# Designing a minibinder against monooxygenase nsrQ

The target is monooxygenase nsrQ from leotiomyceta, possibly a single domain of the protein.

Target sequence: MPAPAEVQAATLEKFIQGWAGWTPDGFLANWSEDCTQKTLPFSSGVPLRTRADTEKLFPVLMSLMSNFTLDIHNVVHDAPQGKAVIYALTKADTPFGPYRNEHAIFLWFNEIGDRVQKIEEMFDAVVMQEFLPKLDKYVADNKMQLGAKFS

Starting binder sequence: MEEVRALIERGIELLDRVYDGEDVWALQGDVEEAMDRAEELLDEAAAAGADPEEVARLREQVASLRAELIILLNRAQFGMPPNPEFRKRR

Predicted structure:
């Protein structure tokens, strides 16, 4: 039996608020300990990531993005199946220029409904093809400063 | 300083496995461990009076490998292939 719809809806709202707050702790607060994330499309070949994988990478990436904004375009909630889809637009400033993307996020609630247990996310890959060379250059150019953050 | 160079070579070998198709998340911990140990040894060598220019050169190599790991992780996160230019720049 799936968790009550109202419990799921409360969790979904907390997930969105945690994302919008743009801190590593807030972003992960509503993930279960065993939450996994998969990047879509499947053909991209991105391996399944654990919560621990995200905890390691996200603080650095989030620190490079300021003035973050999240605009929720649409939400579809299928409470009987314990899942939801969010379509959202993001913007931020970075040291190497503005960042914008859009996301389709499929999420599944845990059995109790109080956490997100599985995430599959699709984003605008063309945007990332343009953004990543700039990010690469920034990381390489600032290696001594960024190395200290990883210690 | 010979042990530091060996740890740098290990980091290079691990990163090369990623360019050759291995999962960067599976190798991340081993790269980080090697670079962490290299930095510990560099701190000890500096305190013991090792040549500061050589210490700085090796620290820069360690930082370059950590940066390369970050670049590989970021690209893998977003489904983009490794950029081989960073391998060639070494």
């Amino acid at each position: 039996m799936p968790a009550p719809a109202e419990v799921q809806a409360a969790t979904l709202e907390k997930f969105i608020q945690g994302w919008a707050g743009w801190t590593p702790d807030g972003f992960l607060a509503n993930w279960s300990e065993d939450c996994t994330q998969k990047t879509l499309p499947f053909s991209s070949g991105v391996p399944l990531r654990t919560r621990a994988d995200t905890e390691k990478l996200f603080p650095v990436l989030m620190s490079l993005m300021s003035n973050f904004t999240l605009d929720i375009h649409n939400v579809v909630h299928d409470a009987p199946q314990g899942k939801a889809v969010i379509y959202a637009l993001t913007k931020a400033d970075t040291p190497f220029g503005p960042y914008r993307n859009e996301h389709a996020i499929f999420l599944w609630f845990n059995e109790i409904g109080d956490r997100v247990q599985k995430i599959e996310e699709m984003f605008d890959a063309v945007v990332m093809q343009e953004f990543l060379p700039k990010l690469d250059k920034y990381v390489a150019d600032n290696k001594m400063q960024l190395g200290a953050k990883f210690s | 300083m010979e042990e530091v160079r060996a740890l740098i070579e290990r980091g290079i070998e691990l990163l090369d496995r990623v360019y050759d198709g291995e999962d960067v998340w599976a190798l991340q911990g081993d790269v980080e461990e090697a670079m962490d140990r290299a930095e510990e040894l560099l701190d000890e060598a500096a305190a013991a009076g090792a040549d500061p220019e050589e210490v700085a050169r090796l620290r820069e190599q360690v930082a370059s490998l950590r940066a390369e790991l970050i670049i590989l992780l970021n690209r893998a996160q977003f489904g983009m292939p490794p950029n081989p230019e960073f391998r060639k720049r070494r």

All structures and binding outcomes described here are computational predictions, not measurements.

## N74L

The substitution N74L, in binder helix 3, is expected to reduce affinity. N74 rests against target L135, and leucine extends that contact to L57 and L61. This looks like a good hydrophobic match, but elsewhere the binder loses its hydrogen bond from S64 to target K143 and the packing of I70 on target V139. The larger nonpolar contact may come at the expense of how the helix sits. The starting design remains the baseline.

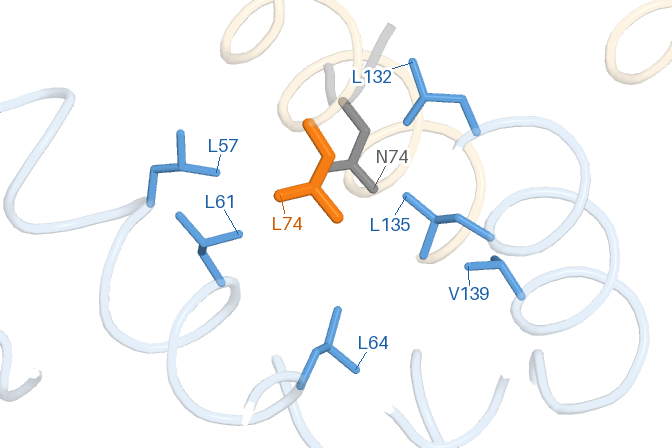
N74L near target L57, L61 and L135, with the old side chain in gray, the new one in orange and target residues in blue. In every panel, a dashed line is a polar contact in that particular model; some don't hold up in repeat predictions, and the text doesn't count them.

## R66Q

Predicted binding is stronger with R66Q, also in helix 3. The arginine only grazes target G147, whereas glutamine lies against target Q145 and hydrogen-bonds to it. A shorter, neutral amide seems better suited to this loop. Binder E32 also gains a salt bridge with target K56, although some helix 3 contacts with target K143, M144 and F150 disappear. This variant becomes the baseline.

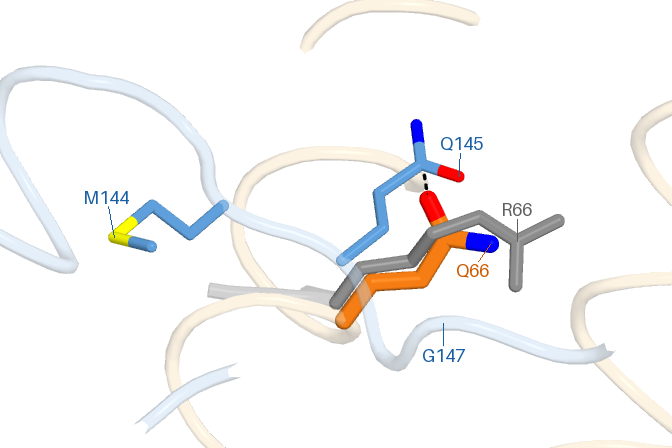
R66Q beside target M144, Q145 and G147.

## R75Q, A76R and M80F

Together, R75Q, A76R and M80F are predicted to be strongly deleterious. In helix 3, Q75 replaces a salt bridge to target D136 with a hydrogen bond, while R76 reaches target P47 and the backbone of G45, well beyond alanine's marginal contacts. In the following loop, F80 meets the same target residues as methionine: M128, Q129 and L132. The lost charge pair could matter, as could the added bulk, but this variant cannot separate them. None is kept.

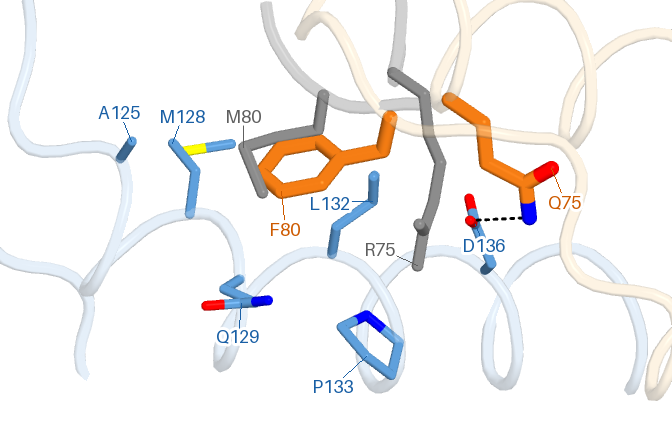
M80F and R75Q with target M128, Q129, L132 and D136.

## A63L, R75Y and Q77Y

Combining A63L, R75Y and Q77Y in helix 3 makes predicted binding much weaker. L63 moves from target K143 to M144 and G147. Y75 still touches target L132 and hydrogen-bonds to D136, but cannot form a salt bridge. Y77 packs against target L57 and F58, giving up glutamine's hydrogen bonds to T39 and R49. With several polar interactions changing at once, the cause is uncertain. The baseline stands.

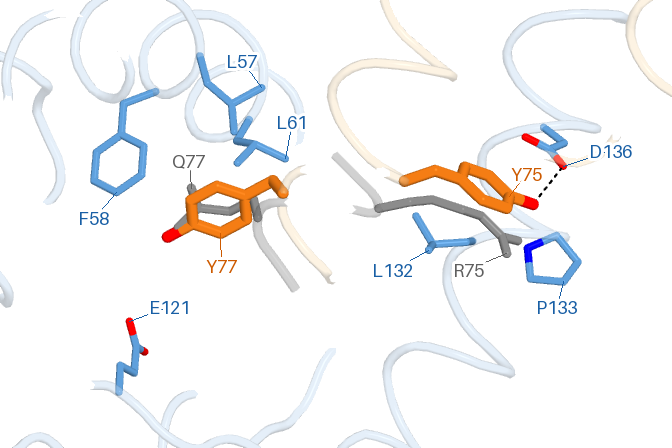
Q77Y and R75Y with target L57, F58, L132 and D136.

## A63L, L69I and I71L

The helix 3 substitutions A63L, L69I and I71L are expected to reduce affinity sharply. In the baseline, A63 touches target K143, L69 brushes target L146, and I71 lies on target D136 and V139. The variant has no reliably predicted placement, so there are no new contacts to interpret. Preserving hydrophobic character does not guarantee a fit, since size and branching also change. The variant is dropped.

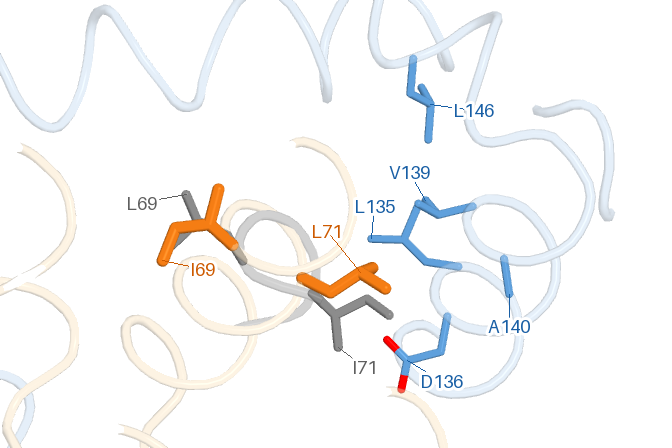
I71L and L69I near target D136, V139 and L146.

## S64D

S64D is predicted to be neutral. This helix 3 serine is barely in contact with target K143, and aspartate forms a salt bridge with it. Charge pairs at a protein surface compete with water and often yield little net gain, which may be the case here. The baseline keeps S64.

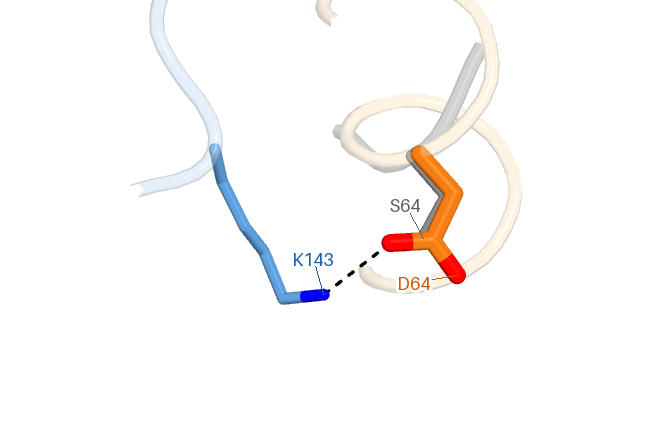
S64D next to target K143.

## F78V, M80A and F86L

Predicted binding is far weaker with F78V, M80A and F86L. Binder F78, at the end of helix 3, spans target L61, F123, M128 and L132, while valine reaches only F123 and M128. A80 gives up nearly all of methionine's packing. In helix 4, L86 fails to maintain phenylalanine's contact with target D136 and A140. All three side chains shrink, so the likely cost is lost buried surface, though each one's share is unknown. The baseline is unchanged.

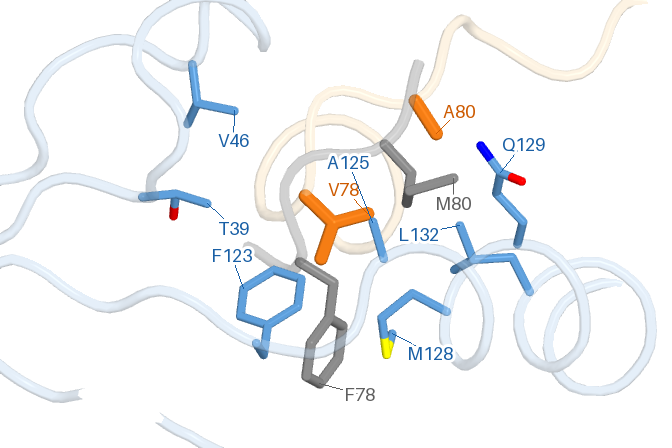
F78V and M80A with target F123, M128, Q129 and L132.

## E60D, L73F and N83Y

A variant carrying E60D, L73F and N83Y is predicted to be highly deleterious. In helix 3, D60 preserves the salt bridge to target K143, and F73 contacts target L57 and L146 just as leucine does. In the binder loop, Y83 loses asparagine's hydrogen bond to target D136 and finds no stable partner. That loss or crowding by the ring at 73 could be responsible. These substitutions are discarded.

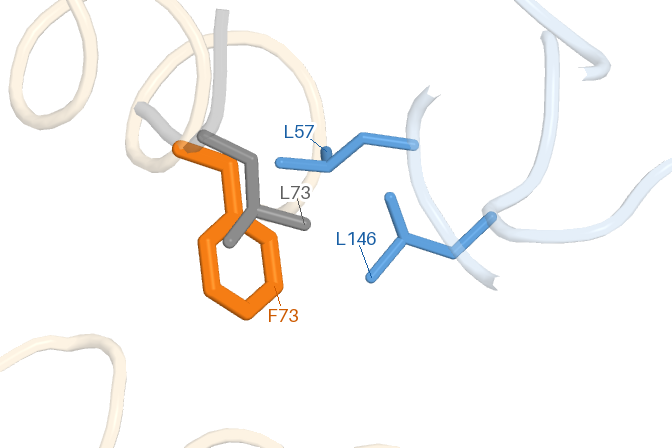
L73F with target L57 and L146.

## I71W

On its own, I71W is expected to reduce affinity greatly. Isoleucine sits against target D136 and V139, whereas tryptophan reaches L61 and L135 as well as V139, and the binder shifts on the target. Farther away, binder W25 loses target D53 and T54. The indole is probably too large to fit without displacing the helix, so I71 stays.

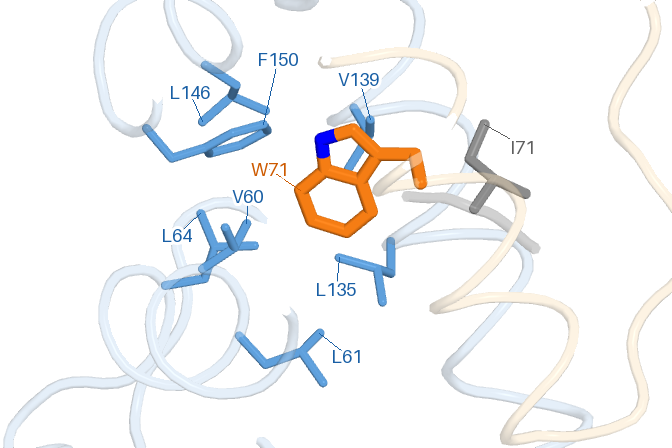
I71W among target L61, L135 and V139.

## W25A, E32Q and F78I

With W25A, E32Q and F78I, predicted binding is again much weaker. In helix 2, W25 covers target R49, D53, T54 and L57, a surface that alanine hardly reaches. Q32 keeps its contact with target L146 but loses the salt bridge to K56. In helix 3, I78 no longer touches target L61. Removing large aromatic side chains from separate patches is a plausible explanation, though neither change is tested alone. The baseline is retained.

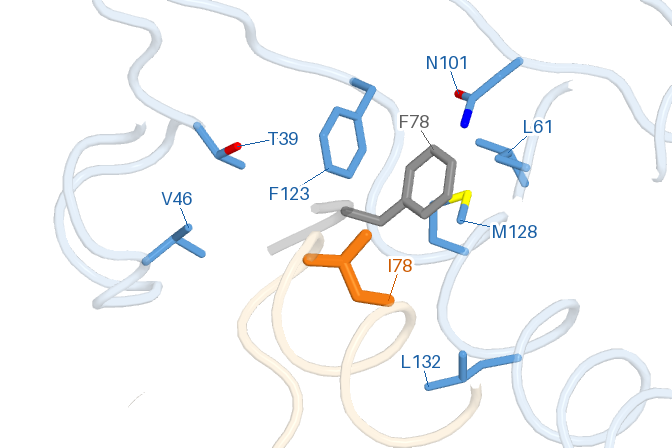
F78I with target L61, F123, M128 and L132.

## D23N, E32I and Q77F

The combination of D23N, E32I and Q77F is expected to enhance affinity. N23, in a binder loop, rests on target P47 as aspartate does. I32 exchanges the salt bridge with target K56 for packing against that lysine, and still contacts L146. F77 loses the hydrogen bond to target R49, keeps the backbone hydrogen bond to T39, and packs against R49, L57, F58, L61 and F123.

Filling this largely hydrophobic pocket is an attractive explanation, but the gain belongs to the set as a whole. The earlier variant containing Q77Y had different companion substitutions, so it offers no clean comparison. All three are carried into the new baseline.

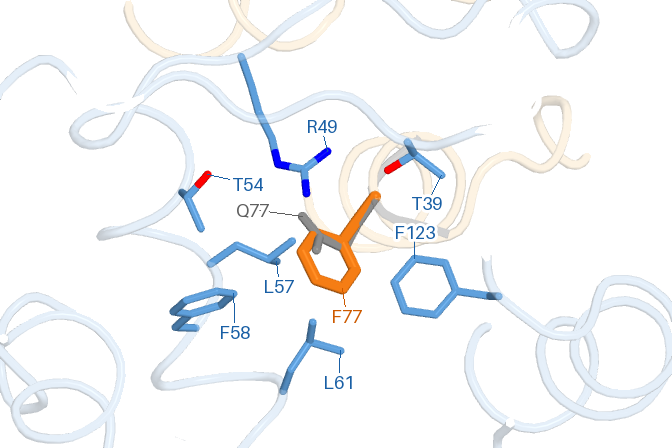
Q77F surrounded by target T39, R49, L57, F58, L61 and F123.

## F77L

F77L leaves predicted binding about the same. Leucine retains the backbone hydrogen bond to target T39 and the packing on L57 and F58, but falls short of R49, L61 and F123. An aromatic ring therefore appears unnecessary, and covering the nearer hydrophobic residues may be enough. F77 remains in the baseline.

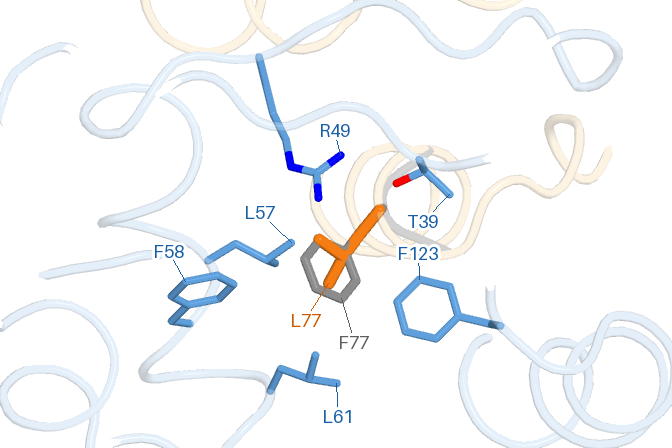
F77L with target T39, L57, F58, L61 and F123.

## Q28N

Shortening the helix 2 amide with Q28N is predicted to be neutral. Glutamine hydrogen-bonds to the side chain and backbone of target D53, while asparagine bonds to K56 instead. This polar patch seems to offer interchangeable partners. Q28 is kept.

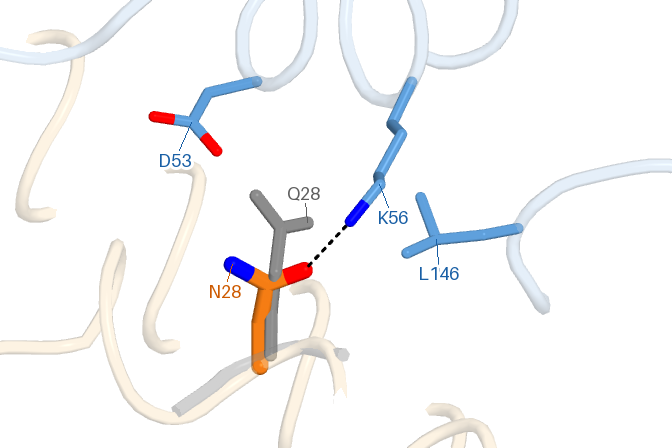
Q28N near target D53 and K56.

## E60Q

E60Q is expected to have little effect on affinity. Removing the charge breaks the salt bridge with target K143 and leaves only a glancing contact. As with S64D, pairing with this lysine appears to contribute little. The baseline keeps E60.

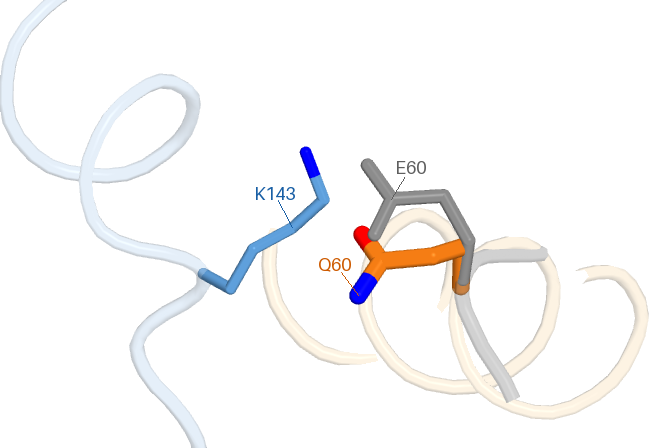
E60Q beside target K143.

## A76K, F78M and F86L

A76K, F78M and F86L together are predicted to be strongly deleterious. K76 adds a contact with target P47, but M78 loses target L61, and L86 only skims target D136. Elsewhere, binder A67 loses its backbone hydrogen bond with target M144, and binder N83 its hydrogen bond to target D136. Every replacement of F78 so far has lost L61 and fared badly, although always alongside other substitutions. This variant is set aside.

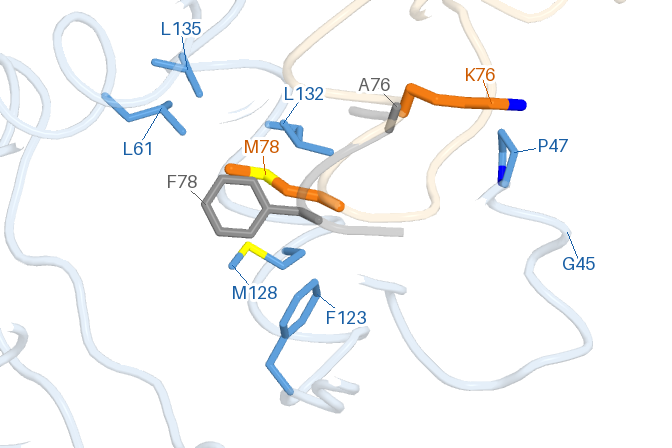
F78M and A76K with target P47, L61, F123, M128 and L132.

## W25F

Predicted binding is essentially unchanged by W25F. The smaller ring still lies against target R49 and D53 but no longer reaches P47 or L57. Those outer contacts seem dispensable as long as the central ones remain. The baseline retains tryptophan.

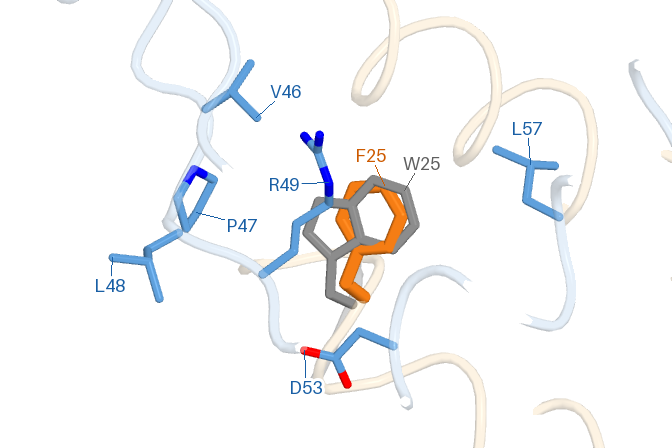
W25F with target P47, R49, D53 and L57.

## E60D

Alone, E60D is predicted to be neutral, and the shorter acid still forms the salt bridge with target K143. This suggests that the earlier loss with E60D, L73F and N83Y came from one or both of the other substitutions, although the baseline has changed since then. E60 stays.

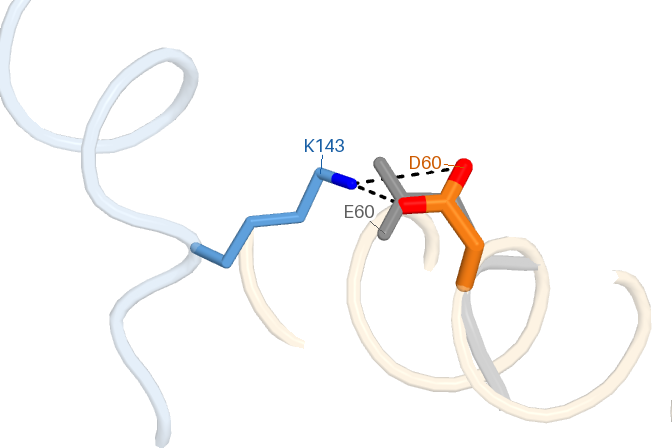
E60D next to target K143.

## The final design and what the target wants

The best design carries D23N, E32I, R66Q and Q77F. Its predicted binding is much stronger than that of the starting design, and its interface is modelled with confidence.

Final binder sequence: MEEVRALIERGIELLDRVYDGENVWALQGDVIEAMDRAEELLDEAAAAGADPEEVARLREQVASLQAELIILLNRAFFGMPPNPEFRKRR

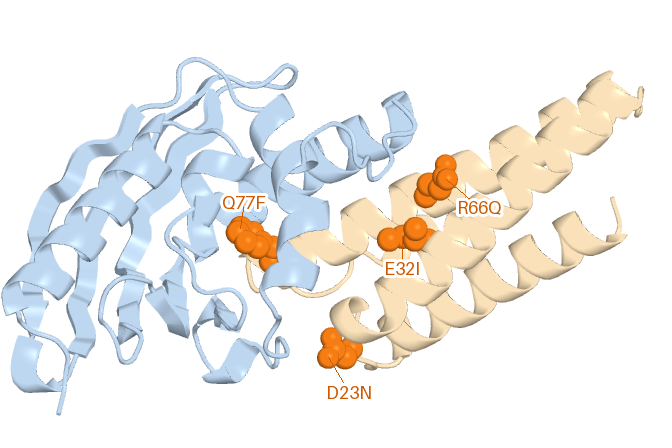
The final complex, with the target in pale blue, the binder in pale orange and side chains that differ from the start as orange spheres.

The predictions favor a binder whose helix 3 fits closely along the target's hydrophobic surface. Binder position 77 takes phenylalanine or leucine against target L57 and F58. F78 and M80 cover the adjoining patch around target M128 and L132, with I70, I71 and L73 continuing the packing and F86 contributing from helix 4. On helix 2, either tryptophan or phenylalanine at 25 serves against target R49 and D53, and isoleucine at 32 is part of the improved combination.

Among polar residues, the clearest preference is glutamine over arginine at binder position 66, facing target Q145. Asparagine is favored over leucine at 74. Binder R75 and N83, which both engage target D136, are sensible to keep, though the evidence comes only from combined substitutions. Position 28 accepts either amide, and salt bridges to target K143 appear optional.

The predictions argue against tryptophan at binder position 71 and, less directly, against trimming the large side chains at 78, 80 and 86. Extra contacts can accompany weaker predicted binding, so a side chain should fill its site without disturbing the rest of the interface.